# Designing an antibody against a LuxR-family regulator

The target is a LuxR-family transcriptional regulator from Paenibacillus larvae, possibly just one domain of it. The binding site spans helices near its N-terminus and a loop and helix toward its C-terminus. The binder is an antibody Fv, made of heavy-chain and light-chain variable domains.

Target: MYTTALFEKLSERETKLLCLLACGYNDKEIAHQLFISRRRVGEIISNLKQKLDVSTRVGLGIIAYHLHLIELQDMKRKSQMASENES

Starting design: VH: EVQLVESGGGLVQPGGSLRLSCAASGFDIFFYYIHWVRQAPGKGLEWVGALFLGSLTLYNSNLKSRFTISRDTSKNTVYLQMNSLRAEDTAVYYCARLESGELPGDTDYWGQGTLVTVSS VL: DIQMTQSPSSLSASVGDRVTITCRASESIDNKLSWYQQKPGKAPKLLIYNADSLESGVPSRFSGSGSGTDFTLTISSLQPEDFATYYCKQYYSYRLTFGQGTKVEIK

Computed backbone of the complex, before any changes:
Amino acid sequence: MYTTALFEKLSERETKLLCLLACGYNDKEIAHQLFISRRRVGEIISNLKQKLDVSTRVGLGIIAYHLHLIELQDMKRKSQMASENES
Amino acid sequence: EVQLVESGGGLVQPGGSLRLSCAASGFDIFFYYIHWVRQAPGKGLEWVGALFLGSLTLYNSNLKSRFTISRDTSKNTVYLQMNSLRAEDTAVYYCARLESGELPGDTDYWGQGTLVTVSS
Amino acid sequence: DIQMTQSPSSLSASVGDRVTITCRASESIDNKLSWYQQKPGKAPKLLIYNADSLESGVPSRFSGSGSGTDFTLTISSLQPEDFATYYCKQYYSYRLTFGQGTKVEIK
Repeated sequence: MYTTALFEKLSERETKLLCLLACGYNDKEIAHQLFISRRRVGEIISNLKQKLDVSTRVGLGIIAYHLHLIELQDMKRKSQMASENES
Repeated sequence: EVQLVESGGGLVQPGGSLRLSCAASGFDIFFYYIHWVRQAPGKGLEWVGALFLGSLTLYNSNLKSRFTISRDTSKNTVYLQMNSLRAEDTAVYYCARLESGELPGDTDYWGQGTLVTVSS
Repeated sequence: DIQMTQSPSSLSASVGDRVTITCRASESIDNKLSWYQQKPGKAPKLLIYNADSLESGVPSRFSGSGSGTDFTLTISSLQPEDFATYYCKQYYSYRLTFGQGTKVEIK
């Protein structure tokens, strides 16, 4: 299995973005967390899709889980935070 | 303020086991890589391994079968489980959140270290 | 694994001296190199990251240069508090590696 080899191709920013995306953060929230523009978030997502050979954000989320970058309890954490931020 | 505090060091016999703790405060370990680095008396720094995000870990190839890194996010704590200990594992063990140059305003944070002595 | 070779292993110098320490990587690490200072009984202190970026609060007499495989830490005018051991570290790979260290001693 190339899980480690695939992870080693990701930068720290790409890895954190992938984790946040998989937890359900939207592009505005990801941009805020990573201190980058929303446009830059879109560029990184596009590059990740190409690098990881997936076509959708759902695919990126599945890859994040496959790489062990998230756990099920992390999904619950994001849901609570997203509710607060959207008010 | 960001702090890391190691604990759990002590004297252990060869072949024994020990679990070190790295208690973090001032940040959520969920979002950061936490590294373990050790230093034998009078020797240089040696990377032991790291917990990246989630449960993803990598280890120094010479140590990976004997050492395991895990976390408890509810306690904001990272653990280093050391098994089958040998005299050469005698060292001060540090945990650290390290600067990568990829995020603005970041820096290194190191704990004070905890001494592990493996001796009869 | 990427091996980091530091030179010299030790040196003796006087206050006011210009000190140069080198670090060579076994393969290109772009600019992903940090320099650390360590005093006895203390954790390492970050001086330089990204090969040449000075960490906040570090005196300007410290500077770093290089990219690829060859890197240099320079102390332009050695001060009494600079007698310590210095380490380079690559973080191009997630499997971090350190140089073996350079001990800077008072002459």

All structures and binding outcomes here come from computer prediction, and none is measured in an assay. Residues are numbered sequentially along each chain, rather than by an antibody numbering scheme. Each candidate is made from, and compared with, the template: the best design so far.

## The helical face and the CDR-H2 loop

The first candidate has phenylalanine in place of heavy-chain Tyr33, in CDR-H1. Predicted binding is essentially unchanged. Tyrosine rests against target Glu12, and phenylalanine keeps that contact while adding Thr15. The hydroxyl appears dispensable, but the starting design remains the template.

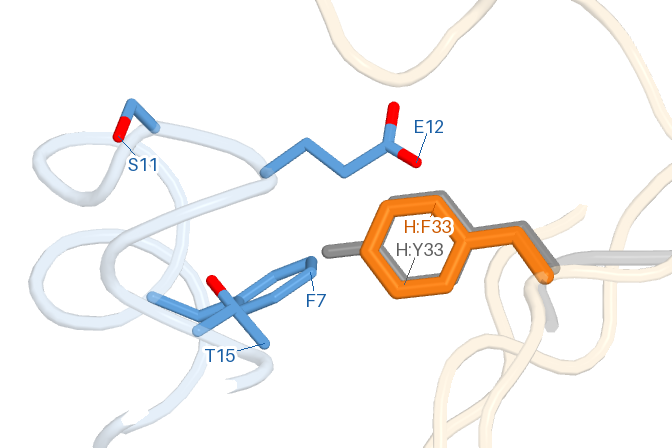
Phenylalanine in place of heavy-chain Tyr33 near target Glu12 and Thr15, with the old side chain gray, the new one orange and target residues blue. Each close-up shows one of several predicted models, with close polar atoms joined by dashes; the description keeps to bonds found in a majority of the models.

Next comes asparagine in place of heavy-chain Leu56, in CDR-H2. This edit is predicted to destabilize the complex severely. Leucine packs against target Phe7, His68 and Leu69 and shares a backbone hydrogen bond with His68. Of these contacts, asparagine keeps only Phe7, though it gains a bond to the backbone of target Leu67. Heavy-chain Gly54 also loses its bond to target Leu69, suggesting that the loop sits less securely in this setting.

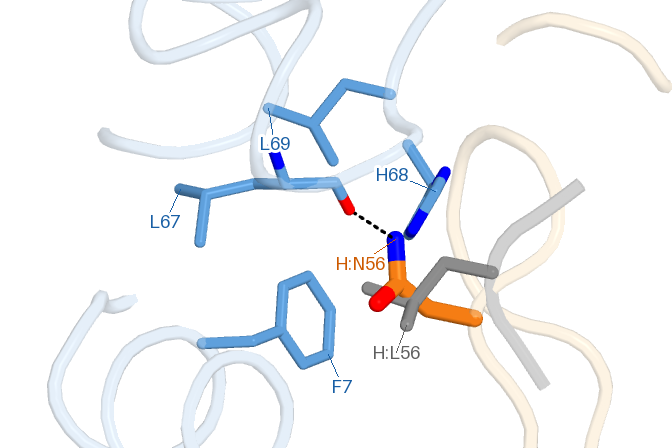
Asparagine in place of heavy-chain Leu56, beside target Phe7, Leu67, His68 and Leu69.

Phenylalanine in place of heavy-chain Tyr33 returns, now with proline in place of heavy-chain Ser55. The candidate is predicted to bind more weakly. Phe33 contacts target Glu12, Thr15 and Lys16. Proline, which has no backbone NH, lies against target His68, Ile70 and Glu71 but loses serine's backbone hydrogen bond with His68. Since Phe33 alone is neutral, proline is the likelier cause.

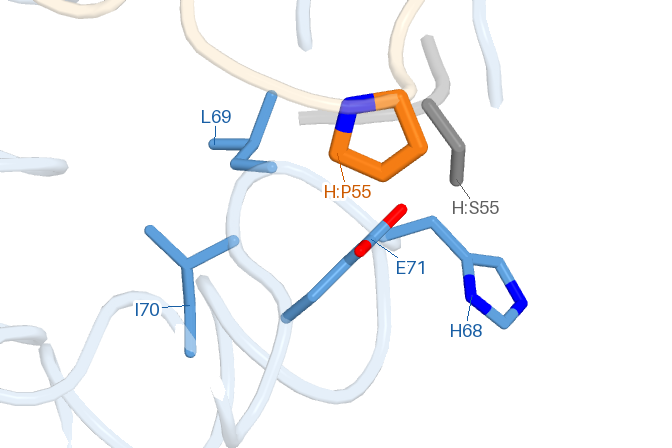
Proline in place of heavy-chain Ser55, near target His68, Ile70 and Glu71.

Leucine in place of heavy-chain Gly54 is predicted to diminish binding greatly. The new side chain reaches target Leu69, Ile70 and Asp74, but glycine's backbone hydrogen bond with Leu69 disappears. Glycine permits close approaches and backbone angles that other residues resist, and extra packing seems a poor exchange for that freedom.

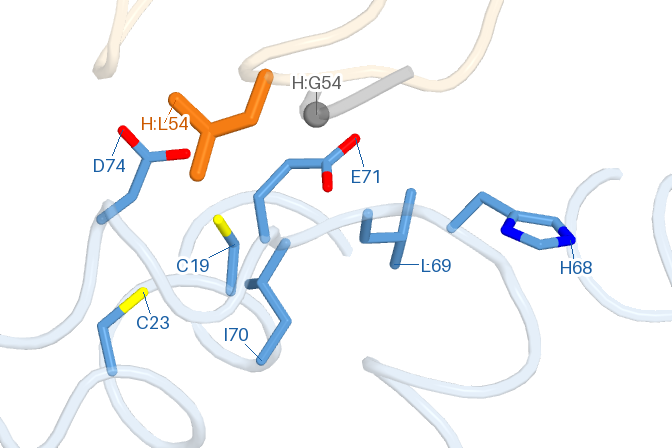
Leucine in place of heavy-chain Gly54, near target Leu69, Ile70 and Asp74.

Glutamate in place of heavy-chain Asp28, together with tyrosine in place of heavy-chain Leu56, leaves predicted binding about level. The longer acid preserves the salt bridge to target Arg77. Tyrosine stops packing against target His68 but retains the backbone bond to it, along with the Phe7 and Leu69 contacts. Neither edit is carried forward.

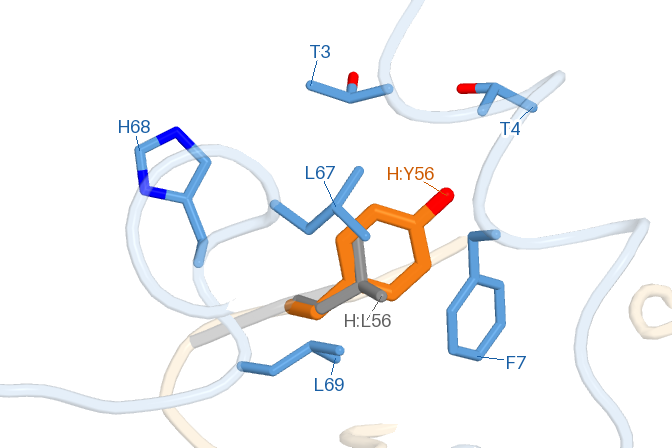
Tyrosine in place of heavy-chain Leu56, beside target Phe7, His68 and Leu69.

With histidine in place of heavy-chain Leu56 and tyrosine in place of heavy-chain Leu103, the Fv is predicted to bind far more weakly. Histidine keeps target Phe7 and bonds to the backbone of Leu67 and His68, but gives up packing against His68 and Leu69. In CDR-H3, residue 103 moves from target Lys16 to Leu34. Hydrogen bonds from heavy-chain Phe31 to target Lys16 and from heavy-chain Ser100 to target Glu12 also vanish. Either edit could be responsible.

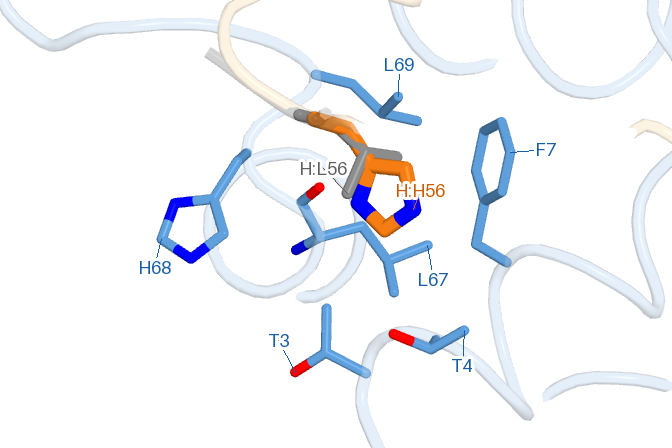
Histidine in place of heavy-chain Leu56, near target Phe7, Leu67, His68 and Leu69.

## CDR-H1, CDR-H3 and the target's acidic residues

The next candidate combines tryptophan in place of heavy-chain Phe30 with asparagine in place of heavy-chain Leu56. The pair is predicted to stabilize the complex and becomes the template. Phenylalanine contacts target Cys19 and Asp74. The larger indole also reaches Cys23 and Arg77, and it hydrogen-bonds to Asp74, presumably through its ring NH. Asn56 touches target Phe7 and bonds to the backbone of Leu67 and His68. Because Asn56 alone fares so poorly, the gain points to tryptophan, although it does not show that asparagine helps.

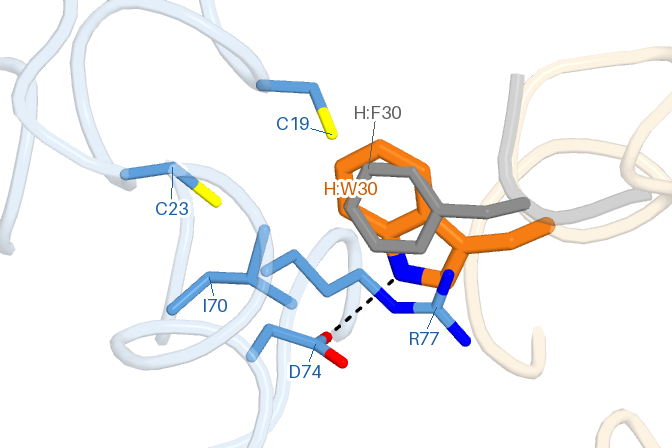
Tryptophan in place of heavy-chain Phe30, among target Cys19, Cys23, Asp74 and Arg77.

Arginine in place of heavy-chain Tyr33, with valine in place of heavy-chain Pro104, is predicted to destabilize the complex drastically. Tyrosine lies against target Glu12 and proline against target Phe35, but the candidate has no reliable pose from which to read new contacts. Arginine might seem a natural partner for glutamate, yet this pair removes both an aromatic ring and a proline that may shape CDR-H3. Their effects cannot be separated.

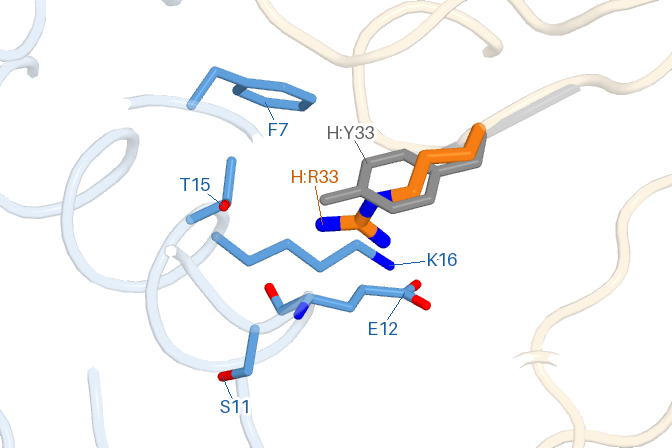
Arginine in place of heavy-chain Tyr33, laid onto the template's pose near target Glu12, Thr15 and Lys16.

Weaker binding is predicted for histidine in place of heavy-chain Tyr33 combined with asparagine in place of heavy-chain Ser55. Histidine still contacts target Glu12, but heavy-chain Ser100 loses its hydrogen bond to that residue. Asn55 bonds to target Glu71 instead of the His68 backbone. The lost backbone bond echoes the proline candidate, though histidine may share the blame.

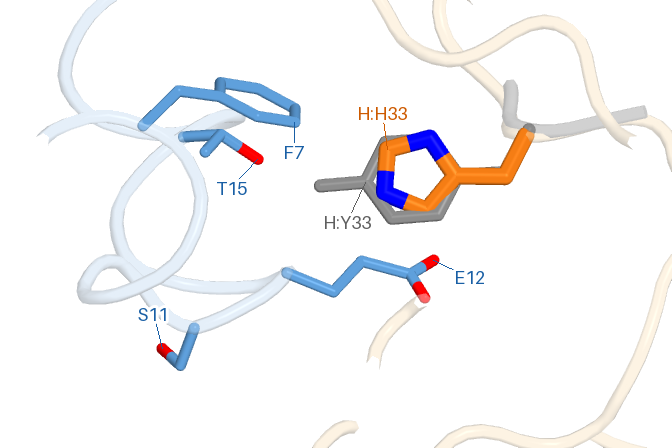
Histidine in place of heavy-chain Tyr33, near target Glu12 and Thr15.

Aspartate in place of heavy-chain Glu99 makes no appreciable difference to predicted binding. Neither acid holds a steady contact with the target, so shortening this CDR-H3 side chain plausibly matters little. The template keeps glutamate.

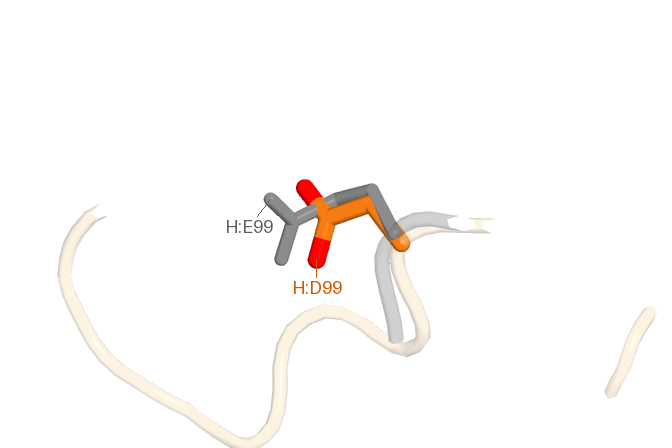
Aspartate in place of heavy-chain Glu99, with no target residue close enough to be drawn.

## The His68 loop and the rim

Asparagine in place of heavy-chain Gly54 is predicted to diminish binding sharply, and the model cannot place the Fv with confidence. In this template, glycine only grazes target His68 and Leu69. With both a polar and a nonpolar replacement faring badly, its value probably lies in its small size or backbone flexibility.

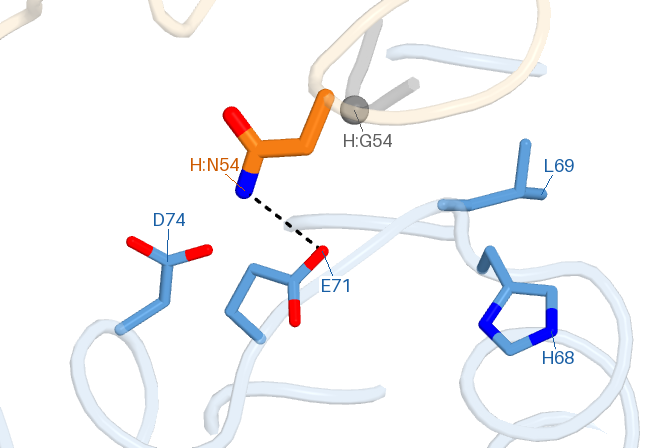
Asparagine in place of heavy-chain Gly54, near target His68, Leu69, Glu71 and Asp74.

A candidate with tryptophan in place of heavy-chain Asp28 and lysine in place of heavy-chain Ser100 is predicted to bind much more weakly. It too lacks a dependable pose. Tryptophan cannot reproduce aspartate's salt bridge to target Arg77, and lysine is much longer than the serine that bonds to target Glu12. Either change could disrupt the fit.

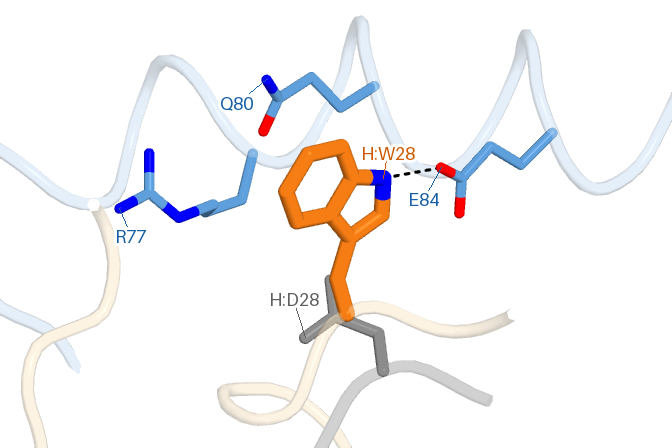
Tryptophan in place of heavy-chain Asp28, near target Arg77, Gln80 and Glu84.

Threonine in place of heavy-chain Ser55, with asparagine in place of light-chain Tyr92, is predicted to boost binding. Both edits enter the template. Threonine preserves serine's backbone hydrogen bond with target His68, while residue 92, in CDR-L3, has no steady target contact before or after. The contacts do not explain the gain, and neither edit can be credited alone.

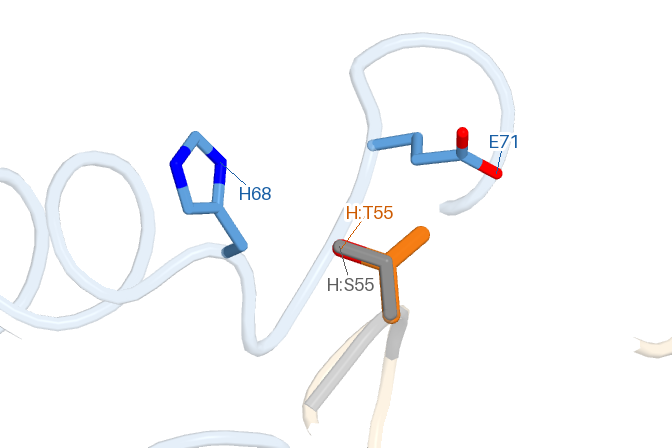
Threonine in place of heavy-chain Ser55, beside target His68 and Glu71.

## Aromatic side chains against the helices

Phenylalanine in place of heavy-chain Tyr33 is now tried on this template. The candidate is predicted to bind more tightly and takes over as template. As before, the ring adds target Thr15 to its Glu12 contact. This time heavy-chain Trp30 also reaches target Leu20, heavy-chain Leu53 meets target Leu69, and heavy-chain Gly54 recovers its backbone bond to Leu69. The once neutral edit may let the altered loops settle better, a sign that an edit's value depends on its surroundings.

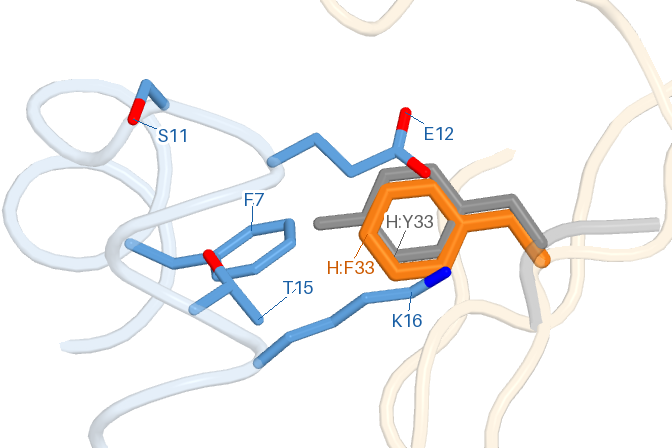
Phenylalanine in place of heavy-chain Tyr33, near target Glu12, Thr15 and Lys16.

Phenylalanine in place of heavy-chain Trp30 is predicted to destabilize the complex. The smaller ring still contacts target Cys19, Asp74 and Arg77, trading Leu20 for Cys23, but it cannot hydrogen-bond to Asp74. Heavy-chain Phe31 also stops packing against target Lys16 and Leu34. This reversal isolates tryptophan's contribution, which likely draws on both its size and its NH, and Trp30 stays.

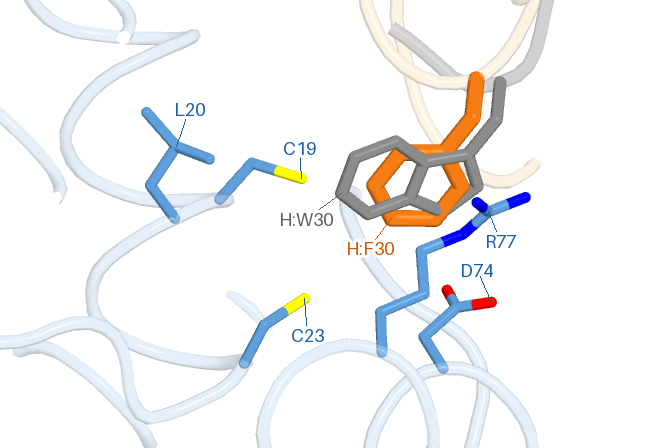
Phenylalanine in place of heavy-chain Trp30, among target Cys19, Leu20, Cys23, Asp74 and Arg77.

Tryptophan in place of heavy-chain Tyr32, paired with histidine in place of light-chain Tyr94, is predicted to diminish binding substantially. Tyr32 only brushes target Lys16, whereas tryptophan contacts target Phe35. Histidine retains tyrosine's Phe7 contact and its bonds to target Thr15 and the Leu10 backbone, but loses the backbone bonds to Ser11 and Glu12. The salt bridge from heavy-chain Asp28 to target Arg77 also breaks, suggesting a wider shift that either edit could cause.

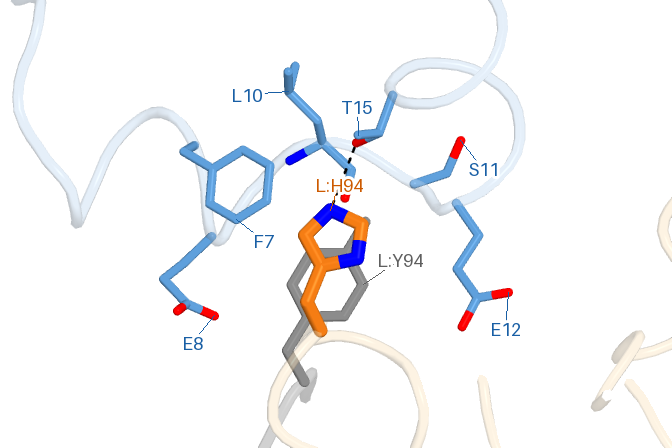
Histidine in place of light-chain Tyr94, near target Phe7, Leu10, Ser11, Glu12 and Thr15.

## What the target wants from a binder

The best design carries heavy-chain Trp30, Phe33, Thr55 and Asn56, plus light-chain Asn92. It is predicted to bind far more tightly than the starting design, with a confidently modelled interface.

Final design: VH: EVQLVESGGGLVQPGGSLRLSCAASGFDIWFYFIHWVRQAPGKGLEWVGALFLGTNTLYNSNLKSRFTISRDTSKNTVYLQMNSLRAEDTAVYYCARLESGELPGDTDYWGQGTLVTVSS VL: DIQMTQSPSSLSASVGDRVTITCRASESIDNKLSWYQQKPGKAPKLLIYNADSLESGVPSRFSGSGSGTDFTLTISSLQPEDFATYYCKQYNSYRLTFGQGTKVEIK

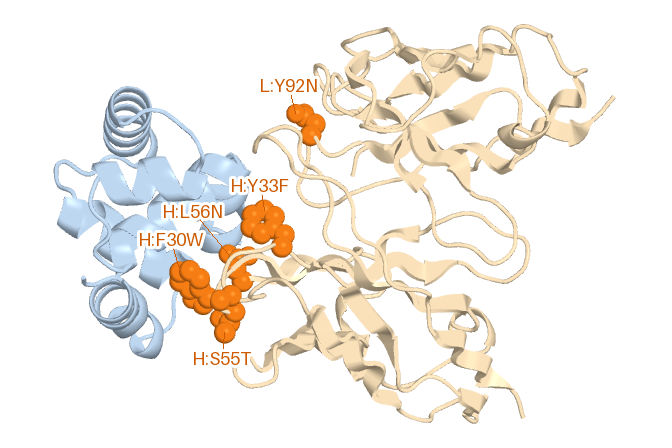
The final complex, with the target pale blue, the binder pale orange and the side chains that differ from the start shown as orange spheres.

Along the target's helices, the predictions favor aromatic side chains. Heavy-chain Trp30 has the clearest support, covering target Cys19 and Leu20 while bonding to Asp74. Heavy-chain Phe33 suits target Glu12 and Thr15 once the other edits are present. Heavy-chain Phe31, Phe52, Leu53 and Leu58 supply further nonpolar packing, though they are never varied.

At target His68 and Leu69, the predictions favor backbone pairing with CDR-H2: glycine at heavy-chain 54, and serine or threonine at 55. Heavy-chain 56 depends on context, with asparagine accommodated alongside Trp30 but costly on its own.

The favored design also keeps an acid at heavy-chain 28 for target Arg77, heavy-chain Ser100 for target Glu12, and light-chain Tyr94 for the target backbone from Leu10 to Glu12. Evidence for these comes only from paired edits. The predictions discourage replacing heavy-chain Gly54, shrinking Trp30 or sacrificing the backbone bond at 55, and they give no support to adding positive side chains simply because target Glu12 is nearby.